Designing a minibinder against an Acidobacteriaceae response regulator

An arginine stands at one end of a helical stretch of methionine and leucines, with aspartates at the other end and a serine-rich segment alongside. This site belongs to a response regulator from an Acidobacteriaceae bacterium. All structures and effects on binding described here are computer predictions, not laboratory results.

Target sequence: MKVLVADDDRDQLSLRCMLLGRSGFETLPAGTAAFALDLAAAHRPSCAVLDLRFPTRERGLQLIRDLKALDPALRIVVLTGADAHRLAQAPEKTLIDAIITKGSPSSALIEKLRAFASQPGCDG

Starting binder, 65 residues: SVERELRALTPEFLAGMLDFFGDDEEDRRILRSAVSKLRRDPTEKNASKVRQLIEAYRDYLRRQQ

Computed backbone of the complex, before any changes:
């Protein structure tokens, strides 16, 4: 399963891709919203894992809208810090397939991605 | 906590973690650099970058028991 990974922190992006790669996912790393959209268009990943602040909340929400406009079937997982409640109130929540709080165990993200991989319409 | 991550990163644990995640020299270099940054500057920001890899490798070791 192909997973787009978006984070503007280059070290975090690489380390997250190592984690997911070891867990059996093919990762597509993107350091910018523009490159994330390019990779989504070119490779048609099944899921995307996004830091909500990319680099700001508003820029992250815009990427979510743009990715779903590009590929409505793309499953979007958002990693968020203290603003999970505010995200639940945002119009974009209907575009988000899962929210993982930063600080959660590594298994939380991996298990969510595996669950999406086993569902219809999440083939990579 | 930062202290928990630092205690976990014994030389033996780090060597195993590098083998587990580092499929090539670039990946090993990135992970080694992230651990070195945490040791040099023990902040939550630096610890959080490696925490999930530490947890994943620890879980792998538990399953080998």
């Amino acid at each position: 399963m192909k997973v787009l990974v978006a984070d503007d922190d280059r070290d975090q992006l690489s380390l997250r891709c190592m984690l997911l790669g070891r867990s059996g996912f093919e990762t597509l790393p993107a350091g910018t919203a523009a490159f994330a959209l390019d990779l989504a268009a070119a490779h048609r990943p099944s899921c995307a894992v996004l830091d909500l602040r990319f680099p700001t909340r508003e820029r992250g929400l815009q990427l979510i809208r743009d990715l779903k406009a590009l590929d409505p079937a793309l499953r979007i997982v958002v990693l968020t810090g203290a603003d999970a409640h505010r995200l639940a109130q945002a119009p974009e929540k209907t575009l988000i397939d899962a929210i993982i709080t930063k600080g959660s165990p590594s298994s939380a993200l991996i298990e969510k991605l595996r669950a999406f991989a086993s569902q219809p319409g999440c083939d990579g | 906590s930062v202290e928990r991550e630092l205690r976990a990163l014994t030389p033996e644990f780090l060597a195993g973690m590098l083998d587990f995640f580092g499929d090539d020299e670039e990946d090993r270099r990135i992970l080694r650099s992230a651990v070195s940054k945490l040791r040099r500057d023990p902040t939550e920001k630096n610890a959080s970058k490696v925490r999930q890899l530490i947890e994943a490798y620890r879980d792998y070791l538990r399953r080998q028991q």

Each candidate is made from, and compared with, the best design so far, called the parent. Replacements are always in the binder, and three-letter names denote target residues unless marked as the binder's.

In the binder's second helix, phenylalanine 21 rests against the target's Leu19 and Arg22. What follows from changing it to leucine? The modelled interface improves, and this candidate becomes the parent. The leucine keeps Arg22 and trades Leu19 for Met18, perhaps because a smaller, branched side chain fits better beside the methionine.

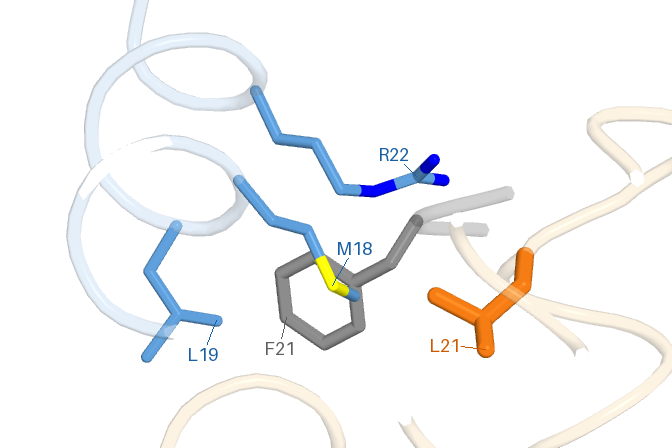
Phenylalanine 21 to leucine near Met18, Leu19 and Arg22, with the old side chain gray, the new one orange and target residues blue. Throughout, dashed lines are the polar contacts of just the one model drawn; a bond that most other predictions lack is treated as absent in the text.

Neither phenylalanine 13 nor arginine 29 holds a steady contact with the target. Does it matter if they become valine and glycine, respectively? Predicted affinity increases, and both are kept. The new residues make no steady contact either, while the binder's Lys37 settles against Asp11 and its Leu53 leaves Met18. These shifts do not clearly explain the gain.

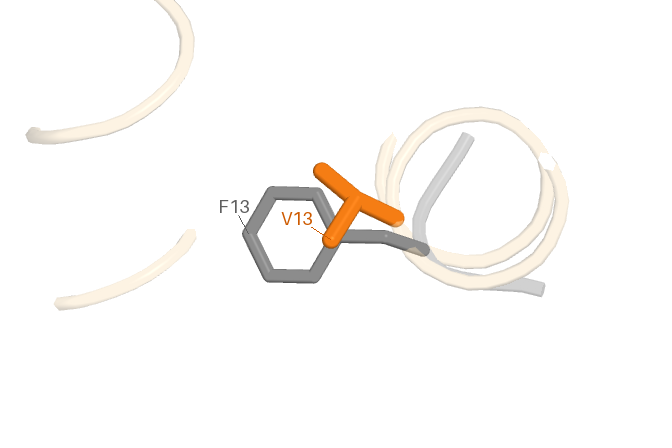
Phenylalanine 13 to valine, with no target residue near enough to draw.

Lysine 45 forms a salt bridge with Asp9, whereas tyrosine 60 and leucine 61 have no lasting target partner. How does a candidate fare with arginine, tryptophan and alanine in their respective places? It is favored by the calculation and becomes the parent. The arginine preserves the bridge, the other two stay off the target, and the binder's Phe20 gains contact with Arg22. No single replacement can take the credit.

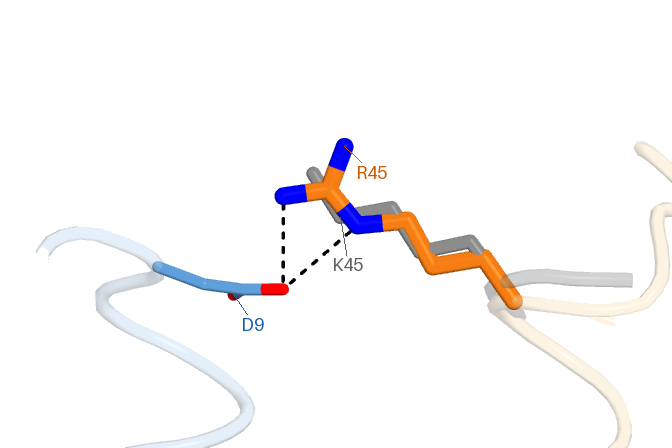
Lysine 45 to arginine beside Asp9.

Leucine 53, in the fourth helix, lies against Leu15. What does a change to valine do? The modelled interface deteriorates, so leucine stays. Valine still reaches Leu15, but being shorter and less suited to a helix, it probably fills the space less well. The binder's Arg63 also comes near the like-charged Arg114.

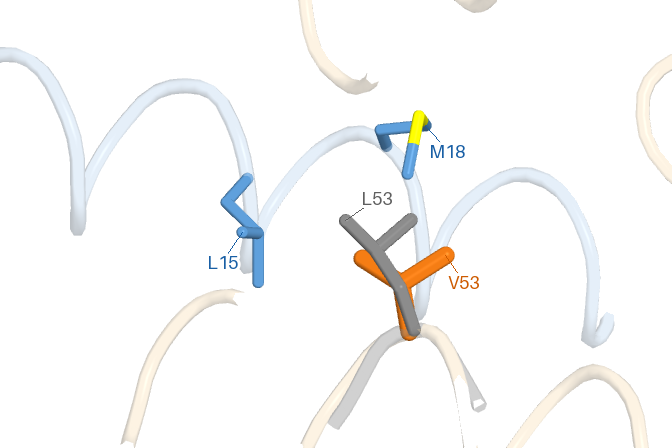
Leucine 53 to valine near Leu15 and Met18.

Arginine 51 donates a hydrogen bond to the backbone of Ser104. What is the effect of tyrosine here? The replacement is predicted to be harmless, but brings no gain and is not kept. The tyrosine only grazes Gly103, suggesting that the lost bond contributes little.

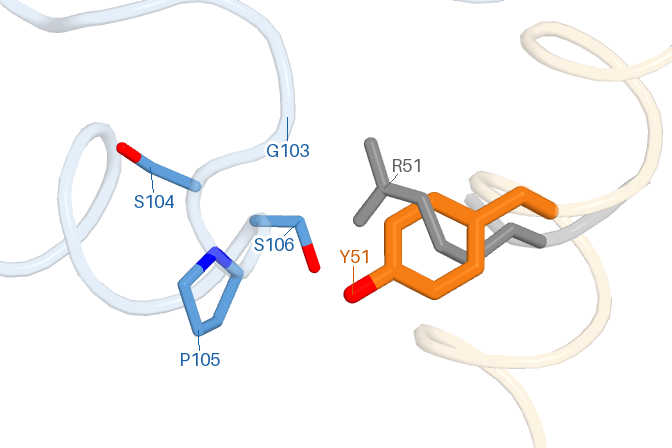
Arginine 51 to tyrosine beside Gly103, Ser104, Pro105 and Ser106.

Lysine 49 pairs with Asp9 and lies along Asp11, Gln12 and Leu15. What happens with glutamine instead? Predicted affinity decreases sharply, and the parent stands. Glutamine retains Gln12 and Leu15 but loses both aspartates. This acidic corner appears to need the lysine's positive charge and reach.

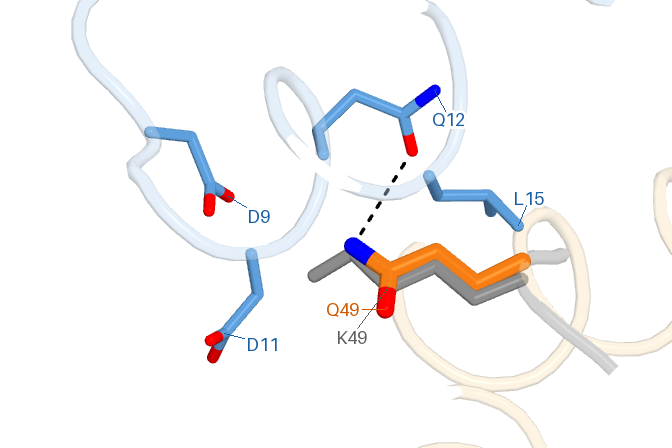
Lysine 49 to glutamine among Asp9, Asp11, Gln12 and Leu15.

Aspartate 27 touches Met18 and pairs with Arg22, isoleucine 30 covers Ser14, Leu15 and Met18, and leucine 53 meets Leu15. What if they become serine, valine and tyrosine, in that order? The calculation strongly disfavors the candidate, which is dropped. No reliable binding arrangement emerges. Losing a salt bridge while reshaping the hydrophobic center may be too much, though the causes cannot be separated.

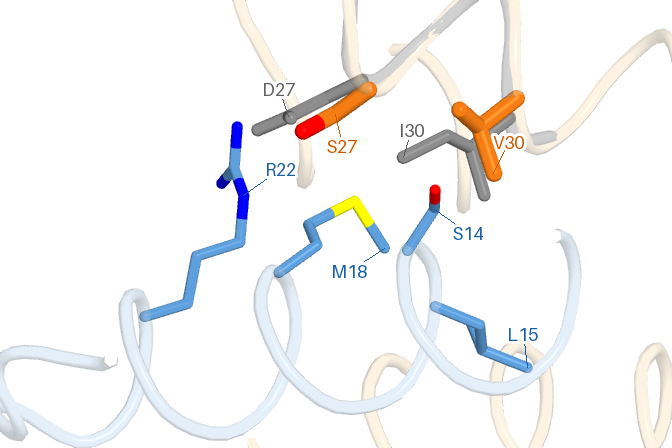
Isoleucine 30 to valine and aspartate 27 to serine, laid onto the parent's pose near Ser14, Leu15, Met18 and Arg22.

Arginine 45 bridges to Asp9. How does the charge reversal of arginine 45 to glutamate play out? Predicted affinity is essentially unchanged, and the parent keeps its arginine. Although the glutamate puts a negative charge near Asp9, this bridge seems dispensable, unlike the one from the binder's Lys49.

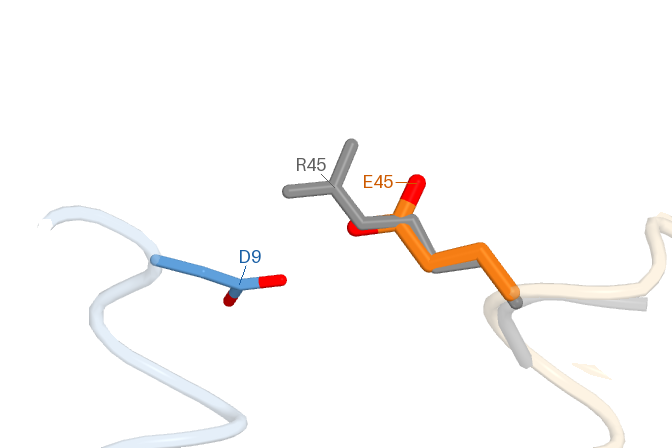
Arginine 45 to glutamate beside Asp9.

Phenylalanine 20 leans on Arg22 and hydrogen bonds to it through the backbone. What comes of changing it to tryptophan? The replacement is predicted to be helpful and gives a new parent. Tryptophan keeps both interactions and adds Leu19, while the binder's Asp24 pairs with Arg22 and its Leu53 regains Met18. The broader ring plausibly covers the leucine and the arginine together.

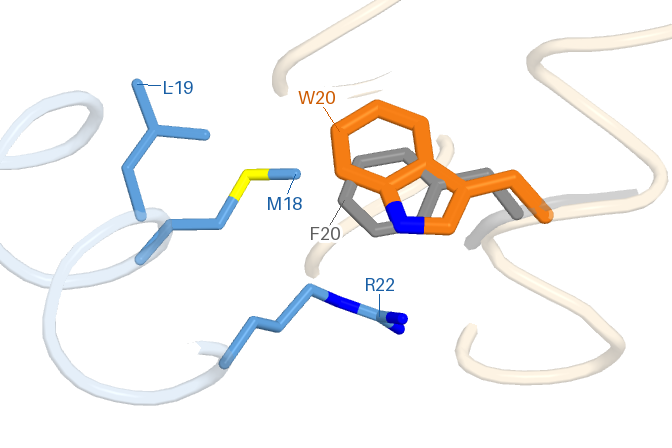
Phenylalanine 20 to tryptophan near Met18, Leu19 and Arg22.

Aspartate 27 contacts Met18 and Arg22, and arginine 63 sits near Arg114. What results from aspartate 27 to glutamate with arginine 63 to leucine? The modelled interface is about as good as before, so the parent is retained. Glutamate keeps the same partners and the like-charge pairing disappears, but the binder's Leu21 and Asp24 lose contacts with Arg22. Gains and losses may cancel.

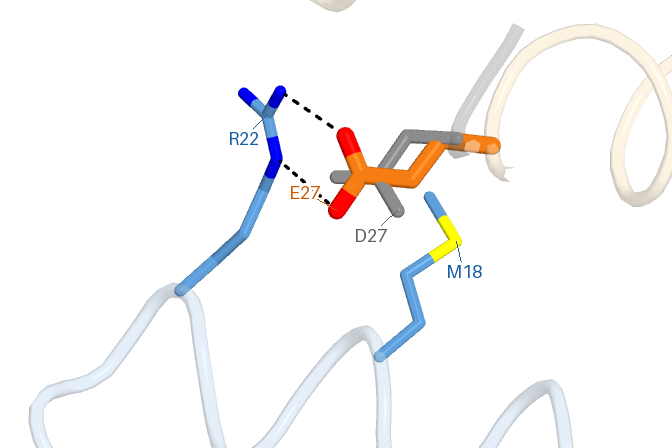
Aspartate 27 to glutamate beside Met18 and Arg22.

Tryptophan 20 spans Leu19 and Arg22. How does glutamine perform in its place? It is predicted to be very harmful and is discarded. The binder can no longer be placed with confidence. Glutamine could still offer a backbone hydrogen bond, so the large nonpolar ring is probably what counts.

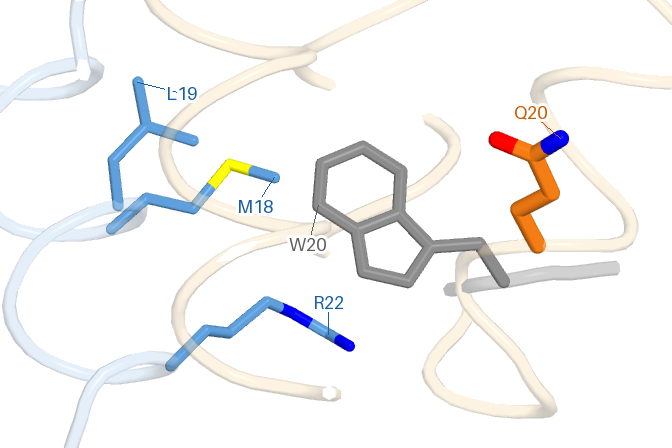
Tryptophan 20 to glutamine, laid onto the parent's pose near Met18, Leu19 and Arg22.

Aspartate 27 engages Met18 and Arg22, arginine 51 now just brushes Gly103 through Pro105, and glutamate 55 hydrogen bonds to Ser106 and its backbone. What if the first two become tryptophan and the third methionine? The modelled interface deteriorates badly, and the parent remains. The binder shifts, with its Trp27 on Leu15 and positions 51 and 55 off the target. Its Glu26 takes over Met18 and Arg22, but its Trp20 loses Leu19 and Arg22, a likely part of the cost.

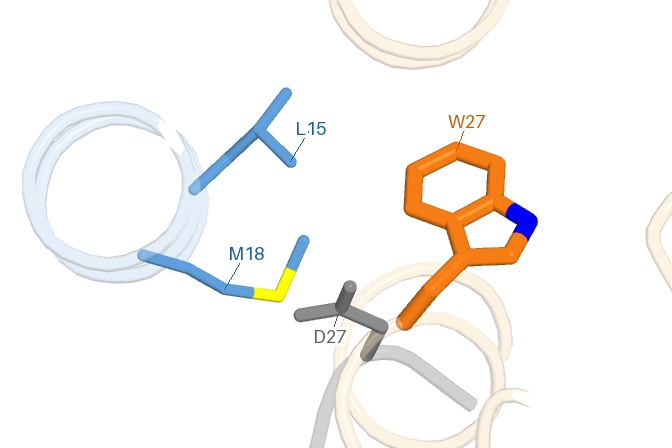
Aspartate 27 to tryptophan near Leu15 and Met18, with the parent laid onto the candidate's pose.

Glutamine 52 hydrogen bonds to Gln12 and touches Leu15, leucine 53 contacts Leu15 and Met18, and alanine 56 skims Leu19. How do tyrosine, tryptophan and tyrosine fare at these respective positions? Predicted affinity decreases steeply, and none is kept. The prediction finds no dependable placement, possibly because the rings crowd a closely fitting helix face.

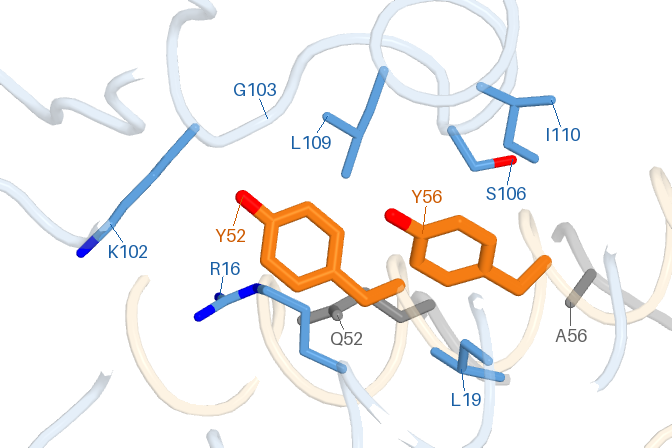
Glutamine 52 and alanine 56 to tyrosine, near target residues including Arg16, Leu19 and Ser106.

Glutamine 52 bonds to Gln12, and glutamate 55 to Ser106. What is the result of glutamine 52 to alanine with glutamate 55 to methionine? The pair is heavily disfavored by the calculation and set aside. Alanine hardly reaches Leu15 and Leu19, and methionine rests on Pro105. These nonpolar contacts apparently cannot repay the lost hydrogen bonds, though each replacement's share is unknown.

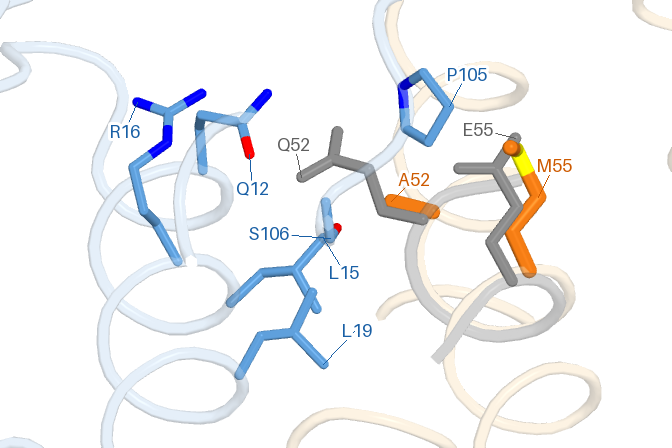
Glutamine 52 to alanine and glutamate 55 to methionine, near Gln12, Leu15, Pro105 and Ser106.

Isoleucine 30 lies over Ser14, Leu15 and Met18, lysine 49 pairs with Asp9, and glutamate 55 holds Ser106. What if they are shortened to valine, threonine and aspartate, respectively? The modelled interface deteriorates greatly, leaving the parent in place. Valine loses Ser14, threonine bonds to Gln12 but abandons the aspartates, and the new aspartate scarcely meets Ser106. The lost lysine charge is a likely contributor, given the earlier result with glutamine.

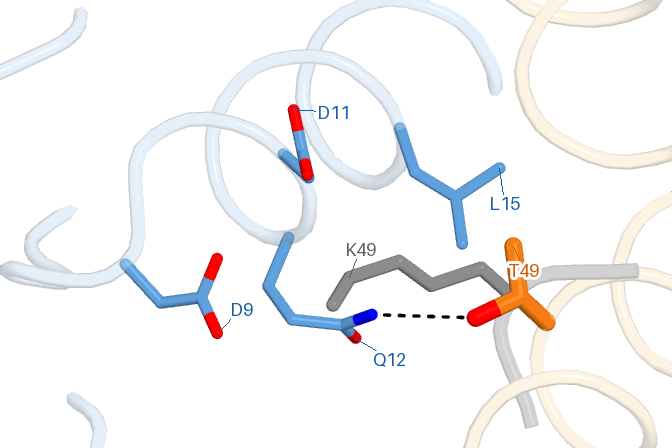
Lysine 49 to threonine among Asp9, Asp11, Gln12 and Leu15.

Alanine 56 makes only slight contact with Leu19. What does proline do there? It is predicted to be severely harmful, so alanine stays. Proline lightly touches Leu19 and Ser106, while the binder's Trp20, Leu21 and Asp24 all lose interactions with Arg22. Lacking a backbone amide hydrogen, proline may distort the fourth helix and unsettle the wider interface.

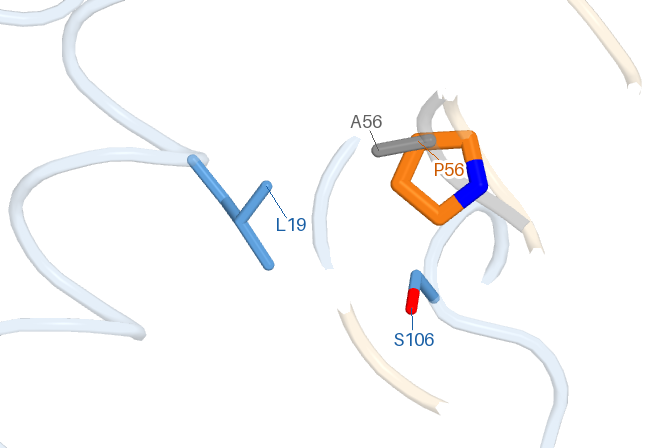
Alanine 56 to proline near Leu19 and Ser106.

Tryptophan 20 covers Leu19 and Arg22, isoleucine 30 sits on Ser14, Leu15 and Met18, and arginine 63 neighbors Arg114. What about aspartate, valine and glutamate, in that order? Predicted affinity decreases drastically, and the candidate is dropped. It has no trustworthy bound structure, although both new acids could in principle complement target arginines. As with glutamine at position 20, the missing ring is a plausible cause.

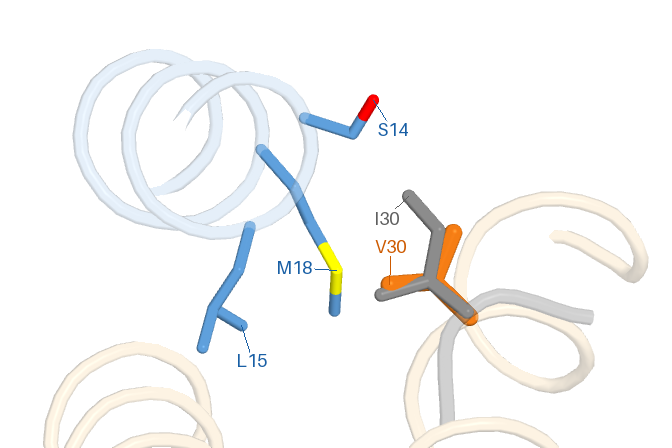
Isoleucine 30 to valine, laid onto the parent's pose near Ser14, Leu15 and Met18.

Lysine 37 pairs with Asp11, leucine 53 meets Leu15 and Met18, and alanine 56 borders Leu19. How does the binder respond to aspartate, tryptophan and lysine at those positions? The calculation strongly disfavors them, and the parent is unchanged. No convincing complex forms. Repulsion from Asp11, crowding at Leu15 and a charge beside Leu19 could each contribute.

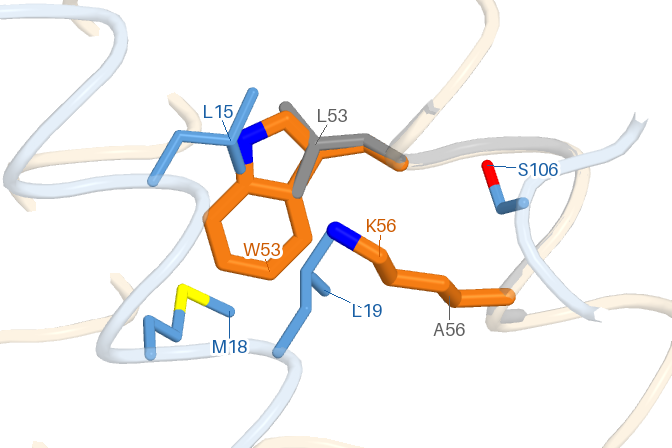
Alanine 56 to lysine and leucine 53 to tryptophan, laid onto the parent's pose near Leu15, Met18, Leu19 and Ser106.

Lysine 37 and arginine 45 bridge to Asp11 and Asp9, and leucine 53 lies on Leu15 and Met18. What if they become glycine, valine and asparagine, respectively? The combination is predicted to be very harmful and is not adopted. The binder's position is left uncertain. Since position 45 tolerates even charge reversal, the likelier causes are the loss of lysine 37 and a polar residue against the hydrophobic patch.

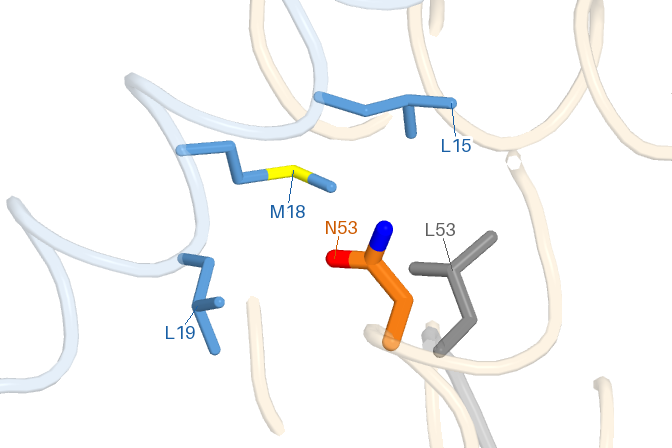
Leucine 53 to asparagine near Leu15, Met18 and Leu19.

The best design overall is the candidate that introduces tryptophan 20. It also carries the binder's Val13, Leu21, Gly29, Arg45, Trp60 and Ala61. Its interface is confidently modelled and predicted to be far better than that of the starting binder.

Final binder: SVERELRALTPEVLAGMLDWLGDDEEDRGILRSAVSKLRRDPTERNASKVRQLIEAYRDWARRQQ

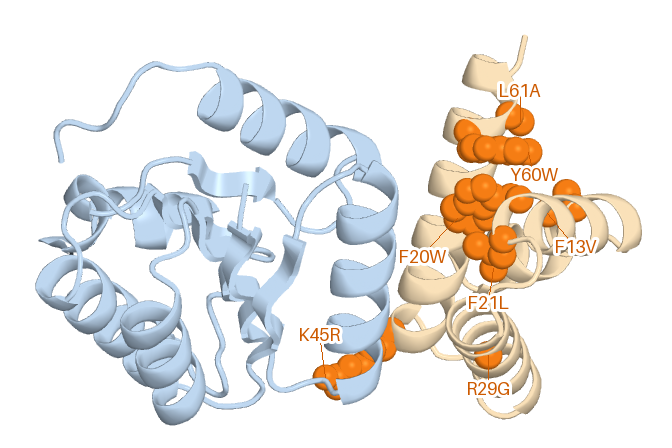
The final complex, with the target pale blue, the binder pale orange and side chains that differ from the start as orange spheres.

The predictions favor a binder that covers the target's Leu15, Met18 and Leu19 with well-fitted nonpolar side chains and meets the charges at either end. That means a large aromatic ring at binder position 20, ideally tryptophan, and leucines at 21 and 53. Lysine at 49 is favored against Asp9 and Asp11. Isoleucine 30, an acid at 27 facing Arg22, lysine 37 facing Asp11, and the hydrogen bonds of glutamine 52 and glutamate 55 to Gln12 and Ser106 also appear worth keeping, although these positions are changed only in combinations. Positions 45 and 51 seem more forgiving. The calculations argue against a polar residue at 20, an uncharged one at 49, valine at 53, proline at 56, and loading the fourth helix's contact face with bulky rings.